# An antibody Fv against a class I aminoacyl-tRNA synthetase anticodon-binding domain

The starting design is an antibody Fv that sits across a largely helical, acidic face of its target, an aminoacyl-tRNA synthetase class I anticodon-binding domain-containing protein from Pseudomonadota. All structures and binding outcomes here are computed predictions, not assay measurements.

Target: MVLSCDSLFADKINYDEASAGKFLKNEIISPLEDVVDSLRESDWNQESISEALKSVCEKHEIGFGKIGQPIRIAVTGGTQSPSIDQTLILLDQETVVDRIDAAIEYIKENSNEET

Starting design: VH: QVQLVQSGAEVKKPGSSVKVSCKASGGTFKKEYDSWVRQAPGQGLEWMGWIAPSVGTTNYAQKFQGRVIITADESSNTAYMELNSLKSEDTAVYYCAKGYYRLTSSGTISSLYWFHIWGQGTMVTVSS VL: DIVLTQTPLSLPVSLGDQASISCRSSQSLLDSYGHNYLHWYLQKPGQSPKLLIYKASNRASGVPDRFSGSGSGTDFTLKISRVEAEDLGVYFCSQTFNYSAITFGAGTKLELK

Predicted complex (target, then binder):
């Protein structure tokens, strides 16, 4: 499974529409905001990134699969990539944080104002 | 690690102005805002305003509106706070601090976060 | 502006005591996604403030686990399970919920009896 070259070098990420519709949902906003906070404070290596993500999952009492696909879509636009920690370290820390932030805002903006 | 280094202490006369600088060293994120907070001797913290340079947005506390000017020079990673028409009650330590922010897809600020780093403070004394 | 009321304003302690500091907000600081935009800073004597707790309950990097934050909406608490000498100073709560008018509590001075 190979990370797309476009996602490694893109300034913006275009999401696969079906994947975004399935995984980028309101329920994941709070976990993703905690992911951003944790990754900003993390050393940028696979072990520290993996530990940050596990800590968020423990806090929210969710399985890793619950955040894995949203993060993949946020940083690559799709659901096909190596393990999350391997995928994230191919990008710099600011790029990862910015892309997850953008996905959070995408969810908020695509939420119907039905609240 | 990011550090914020402020310009040195100043002694000013009433009616004059002061301009304090705050230089960031080390790697910073682009979506950070620069805030200014002062503390009069023996008193608490008082927010003055902030600037988000990458989007060109500023906000000032109502108390300082019209007297404070906050600017930034992104090329030198330096923020500035200028306080005009100084009075003796403006005697304080002036801190710069940085926080993160998030943008909407249309480029407006959607949220601001805590101050994750503070400068060392600059004492400004206003006396005759 | 959102008013933050800290109690007590002075908290004399002996080393090893538990300490509890309250911050009450005039408006809810809870967003629709479950995050409270209330933060705690410690200012040790002669130093600039430093971040202690963010978003009500998250310890900043390097902050010992004897510090804990709790609360939601309008009522927030900072606790220290065993006070050490390095914990002495002034504790401030701050809110960024209304980011166009950031505010601080008046501070709580943690000092030796």
């Amino acid at each position: 499974m190979v990370l797309s070259c476009d996602s490694l070098f893109a300034d913006k990420i275009n999401y696969d529409e079906a994947s975004a519709g399935k995984f980028l949902k309101n329920e994941i906003i709070s976990p993703l905001e905690d992911v951003v906070d944790s990754l900003r404070e993390s050393d940028w290596n696979q072990e520290s990134i993996s530990e940050a993500l596990k800590s968020v999952c423990e806090k929210h009492e969710i399985g890793f699969g619950k955040i894995g696909q949203p993060i993949r879509i946020a940083v690559t636009g799709g659901t096909q990539s190596p393990s999350i920690d391997q995928t994230l370290i191919l990008l710099d820390q600011e790029t990862v944080v910015d892309r997850i932030d953008a996905a959070i805002e995408y969810i908020k903006e695509n939420s119907n104002e039905e609240t | 690690q990011v550090q914020l280094v402020q310009s040195g202490a100043e002694v000013k006369k009433p009616g004059s102005s002061v301009k304090v600088s705050c230089k960031a060293s080390g790697g910073t994120f682009k979506k950070e805002y620069d805030s200014w907070v002062r503390q009069a001797p023996g008193q608490g913290l008082e927010w003055m305003g902030w600037i988000a340079p990458s989007v060109g947005t500023t906000n000032y506390a109502q108390k300082f509106q019209g007297r404070v000017i906050i600017t930034a020079d992104e090329s030198s990673n330096t923020a500035y706070m200028e306080l005009n028409s100084l009075k003796s009650e403006d005697t304080a330590v002036y801190y710069c601090a940085k926080g993160y922010y998030r943008l909407t897809s249309s480029g407006t600020i959607s949220s601001l976060y805590w101050f994750h780093i503070w400068g060392q403070g600059t004492m400004v004394t206003v006396s005759s | 502006d959102i008013v933050l009321t800290q109690t007590p304003l002075s908290l004399p302690v002996s080393l090893g005591d538990q300490a509890s500091i309250s911050c009450r907000s005039s408006q809810s600081l809870l967003d629709s996604y479950g995050h409270n935009y209330l933060h705690w800073y410690l200012q040790k004597p002669g130093q600039s403030p430093k971040l202690l707790i963010y978003k009500a309950s998250n310890r900043a990097s390097g902050v010992p686990d004897r510090f804990s934050g709790s609360g939601s909406g309008t009522d927030f608490t900072l606790k220290i399970s065993r006070v050490e000498a390095e914990d002495l100073g002034v504790y401030f709560c701050s809110q960024t919920f209304n980011y166009s008018a950031i505010t601080f509590g008046a501070g709580t001075k943690l000092e030796l009896k």

HC and LC mark the binder's heavy and light chains, and unprefixed residues belong to the target. Numbering is sequential along each chain.

HC Lys31 forms a salt bridge with Asp98, HC Arg102 with Glu33 and Asp101, and LC Lys55 with Asp34 and Asp37. Around these, HC Phe29 rests on Gln93 and Glu94, HC Tyr100 on Arg40, HC Trp114 on Asp37, and LC Tyr33 on Ile29 and Lys108. Each variant is built on, and compared with, the best design so far, called the working design.

## Heavy-chain loops and CDR-L2

Variant 1 combines HC S105Y, HC T108I and LC N58W and is predicted to be beneficial. HC Tyr105 trades serine's hydrogen bonds to Glu109 for packing against Glu105 and Glu109 and a backbone hydrogen bond to Glu105. LC Trp58 exchanges a hydrogen bond to Lys59 for contact across Asp34, Ser55, Val56 and Lys59. HC position 108 makes no lasting contact either way. The rings plausibly bury more surface, but the pose also shifts and no replacement is isolated. All three are retained.

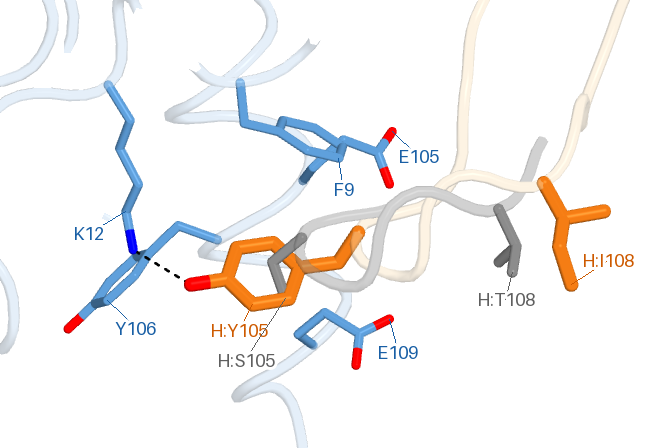
HC S105Y and T108I near Phe9, Glu105 and Glu109, with old side chains gray, new ones orange and target residues blue. The close-ups each come from a single predicted structure, whose polar contacts are dashed; some don't hold up in repeat predictions, and the text doesn't count them.

Variant 2, HC F29V with HC S106K, is predicted to be neutral and is not kept. Valine only grazes Glu94, where phenylalanine covers Gln93 too, and lysine loses serine's marginal contact with Cys5. The ring's packing appears dispensable.

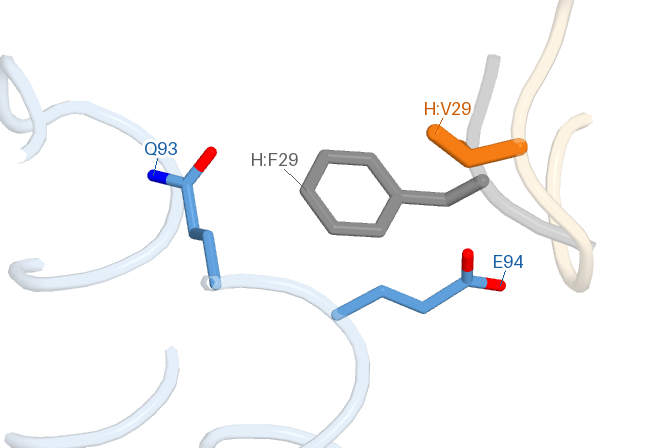
HC F29V beside Gln93 and Glu94.

Variant 3, HC V55L in CDR-H2, is superior by the score and becomes the working design. Valine brushes Leu8, whereas leucine has no persistent partner. HC Arg102 gains packing against Asp101, but the contacts do not clearly explain the improvement.

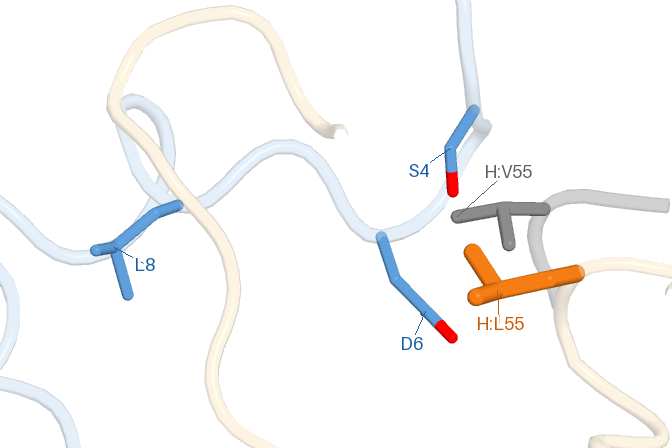
HC V55L near Ser4, Asp6 and Leu8.

## CDR-H3 and the surface around Leu8 and Phe9

In variant 4, HC L103G, HC S106L and LC A101S are together predicted to destabilize the complex. Glycine removes the side chain lying against Leu8 and only skims Glu105, while the other two positions stay unengaged. HC Arg102 also loses a salt bridge to Glu105 and gains one to Asp37.

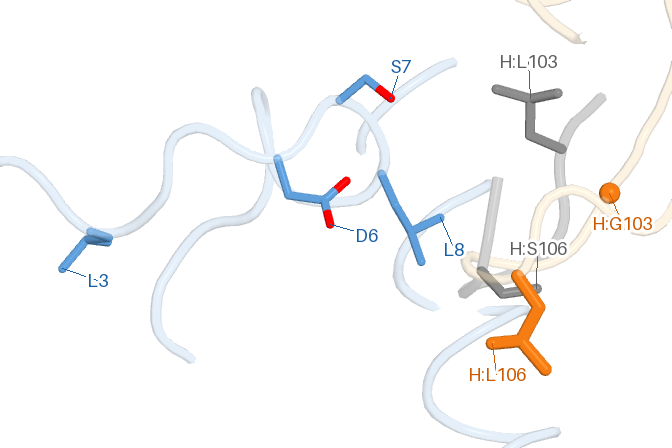
HC L103G and S106L near Leu3, Ser7 and Leu8.

Variant 5 carries HC K30R, L103G and S106L and is inferior by the score. HC Arg30 keeps the backbone hydrogen bond to Glu94 and adds salt bridges to Asp11 and Asp98. These apparently cannot offset the CDR-H3 replacements, which again forfeit the Leu8 packing.

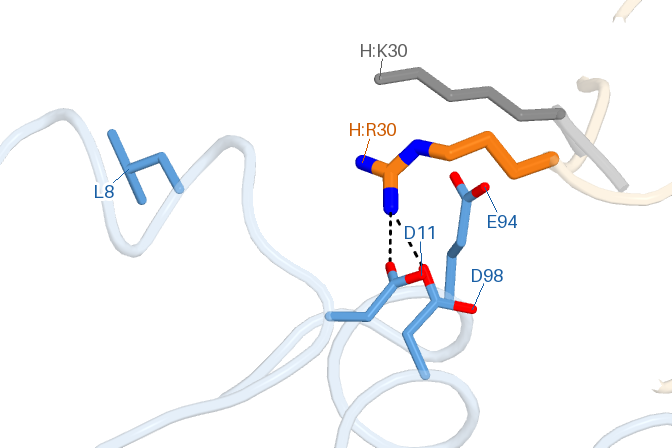
HC K30R among Asp11, Glu94 and Asp98.

With only HC L103G and S106L, variant 6 is predicted to be deleterious. The Leu8 contact disappears once more, as do HC Arg102's salt bridges to Asp101 and Glu105. This pair is therefore enough to incur a penalty.

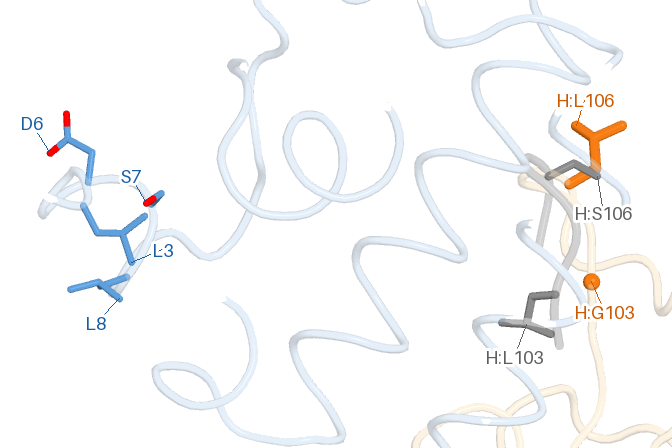
HC L103G and S106L beside Leu3, Asp6 and Leu8.

Variant 7, HC S106L alone, is equivalent by the score. Neither serine nor leucine engages the target steadily. This points to HC L103G as the harmful member of the pair, probably through lost hydrophobic packing or a more flexible loop. None of variants 4 to 7 is carried forward.

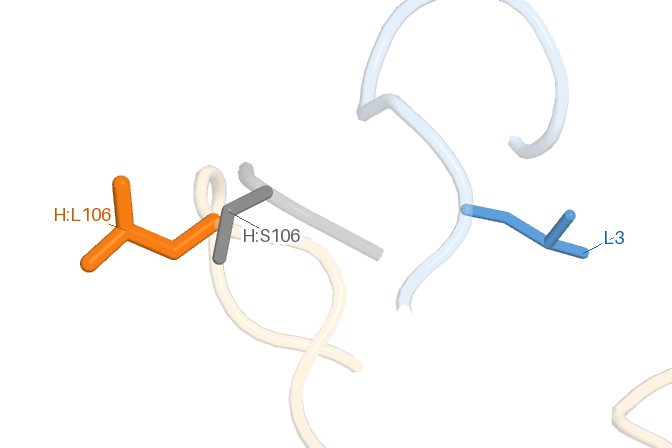
HC S106L near Leu3.

Variant 8 pairs HC Y105R with LC K55R and is predicted to destabilize the complex severely. HC Arg105 lies along Glu105, Tyr106 and Glu109 but lacks tyrosine's contact with Phe9. LC Arg55 bridges to Glu33 and Asp37 instead of Asp34 and Asp37, and stops packing against Asp37. Either replacement could be responsible, and positive charge alone seems insufficient even on this acidic face.

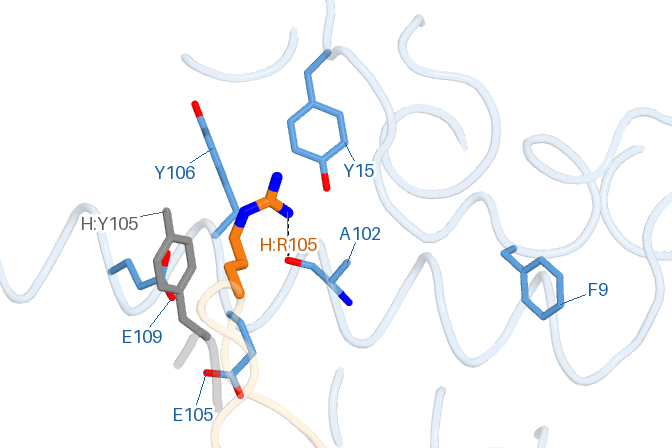
HC Y105R among Phe9, Glu105, Tyr106 and Glu109.

Variant 9, HC L103V, is predicted to be neutral, leaving the working design unchanged. Valine preserves the Leu8 contact and also reaches Phe9. Set against glycine, this suggests that the position needs a nonpolar side chain but allows some latitude in size.

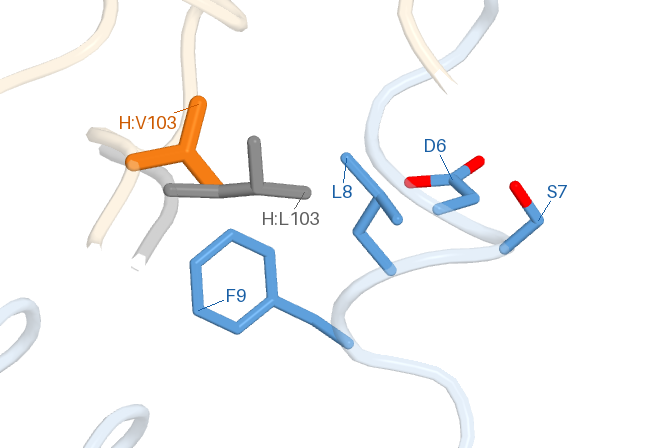
HC L103V beside Leu8 and Phe9.

## CDR-H3 from base to tip

Variant 10 introduces HC Y100W and Y113G and is predicted to stabilize the complex. HC Trp100 rests on Arg40, as tyrosine does, and adds a hydrogen bond to Glu41, for which its indole NH is a suitable donor. HC Gly113 gives up tyrosine's packing and hydrogen bonds with Asp37 and Arg40, while HC Arg102 exchanges salt bridges to Glu33 and Glu105 for one to Asp37. Removing one ring may make room for its neighbors, though the contributions cannot be separated. Both replacements enter the working design.

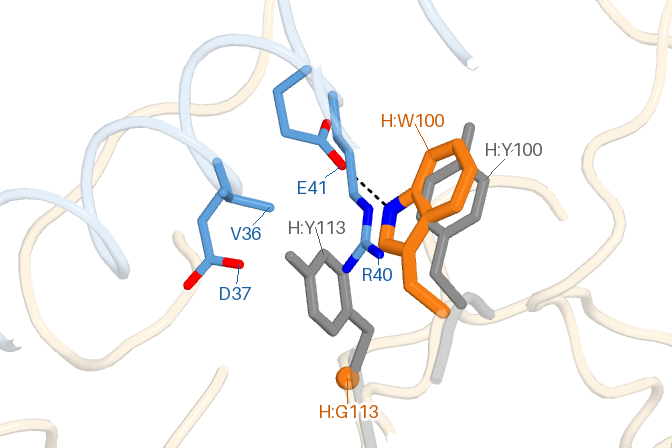
HC Y100W and Y113G around Asp37, Arg40 and Glu41.

Variant 11, HC G107W, is predicted to leave stability about the same and is not adopted. Tryptophan covers Cys5 and Phe9, where glycine scarcely reaches Phe9. Added contact here brings no evident advantage.

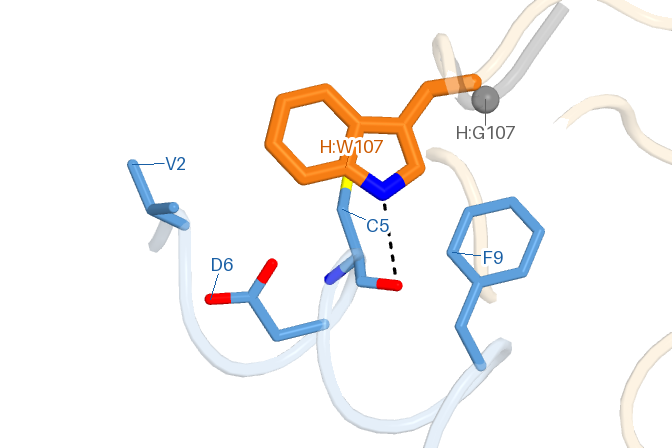
HC G107W beside Cys5 and Phe9.

## The acidic helices and their heavy- and light-chain partners

Variant 12, HC R102Y with LC W58E, is far inferior by the score. HC Tyr102 offers only a hydrogen bond to Asp37 in place of salt bridges to Asp37 and Asp101. LC Glu58 pairs with Lys59 but surrenders tryptophan's broad packing, and the pose shifts. Both losses plausibly contribute.

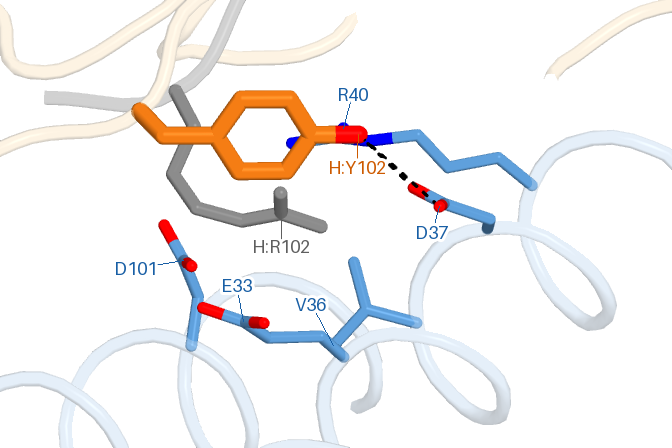
HC R102Y among Glu33, Asp37, Arg40 and Asp101.

In variant 13, LC H35K and W58N are predicted to be deleterious. LC Lys35 stays against Ser30 and forms a salt bridge with Asp34, but loses histidine's contacts with Glu33 and approaches the similarly charged Lys59. LC Asn58 retains only a faint touch on Lys59. Repulsion, reduced packing or both may be the cause.

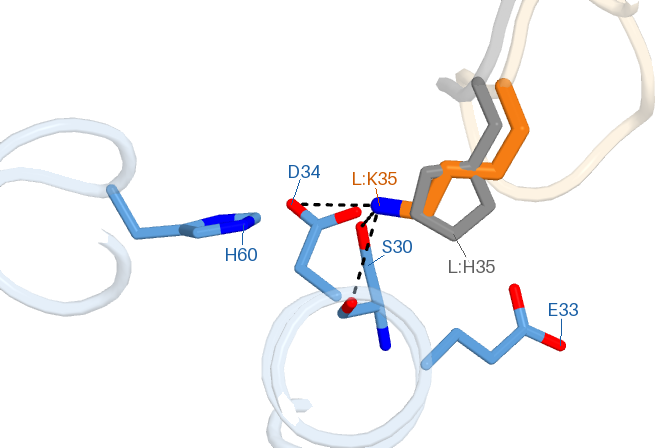
LC H35K near Ser30, Glu33 and Asp34.

Variant 14 combines HC K30L, R102Y and S106E and is predicted to be strongly deleterious. The Fv adopts a different pose, in which HC Leu30 leans on Asp98 without lysine's hydrogen bonds to Ser7 and Glu94. Neither HC Tyr102 nor HC Glu106 holds a contact. Each replacement makes the binder more negative, which probably suits this surface poorly.

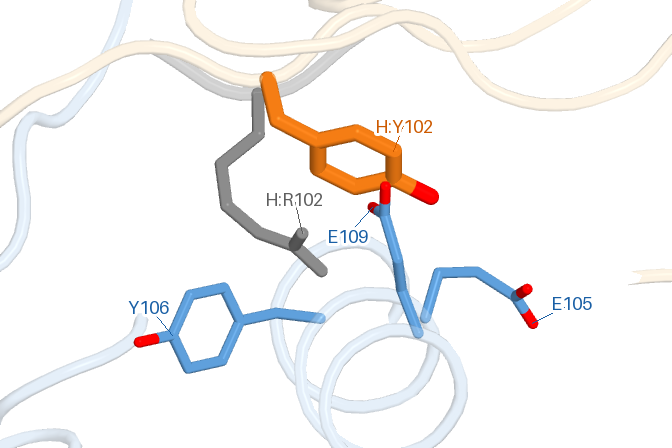
HC R102Y near Glu105, Tyr106 and Glu109, with the old binder superimposed on the new pose.

Variant 15, LC K55N with LC W58Y, is predicted to destabilize the complex greatly. Asparagine reduces the salt bridges with Asp34 and Asp37 to a hydrogen bond with Asp37. Tyrosine hydrogen-bonds to Asp34 and still meets Lys59, but no longer reaches Ser55 or Val56. The lost charge and the smaller ring may both matter.

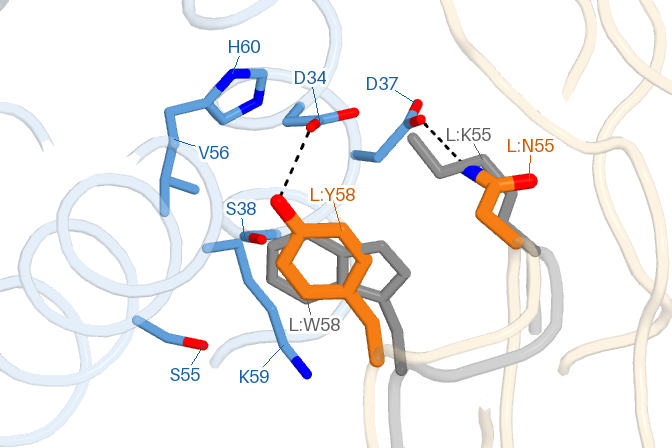
LC K55N and W58Y around Asp34, Asp37, Val56 and Lys59.

Variant 16, HC K31N, is inferior by the score. The shorter, uncharged side chain loses the salt bridge to Asp98 and finds no steady partner, while HC Lys30 loses its backbone hydrogen bond to Glu94. This single replacement suggests that the charge pair is useful in the working design. None of variants 12 to 16 is retained.

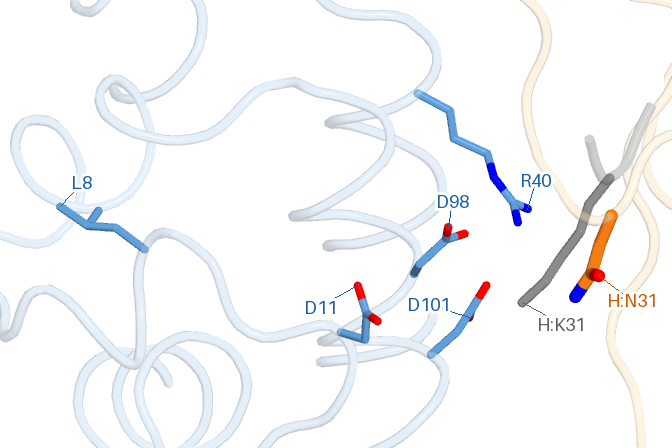
HC K31N near Asp11, Asp98 and Asp101.

## The interface as a whole

The best design overall is variant 10, far superior to the starting design by the score. It carries HC V55L, Y100W, S105Y, T108I and Y113G, together with LC N58W.

Final design: VH: QVQLVQSGAEVKKPGSSVKVSCKASGGTFKKEYDSWVRQAPGQGLEWMGWIAPSLGTTNYAQKFQGRVIITADESSNTAYMELNSLKSEDTAVYYCAKGWYRLTYSGIISSLGWFHIWGQGTMVTVSS VL: DIVLTQTPLSLPVSLGDQASISCRSSQSLLDSYGHNYLHWYLQKPGQSPKLLIYKASWRASGVPDRFSGSGSGTDFTLKISRVEAEDLGVYFCSQTFNYSAITFGAGTKLELK

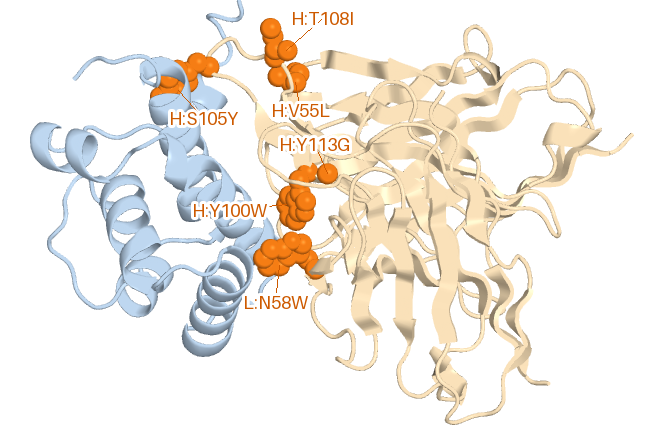
The final complex, with the target pale blue, the binder pale orange and side chains that differ from the start as orange spheres.

The predictions favor well-placed positive charges facing the target's carboxylates: HC Lys31 at Asp98, HC Arg102 at Asp37 and Asp101, and LC Lys55 at Asp34 and Asp37. Around them they favor rings, with HC Trp100 at Arg40 and Glu41, HC Tyr105 between Phe9 and Glu109, LC His35 at Ser30 and Glu33, and LC Trp58 over Val56 and Lys59. Except for HC Lys31, these preferences rest on combined replacements. Leucine or valine at HC position 103 suits Leu8, while HC Leu55 is preferred without an evident contact.

The predictions argue against glycine at HC position 103, neutralizing the salt-bridging residues, and exchanging these rings for smaller or charged side chains. Extra salt bridges or packing elsewhere do not by themselves ensure stronger predicted binding.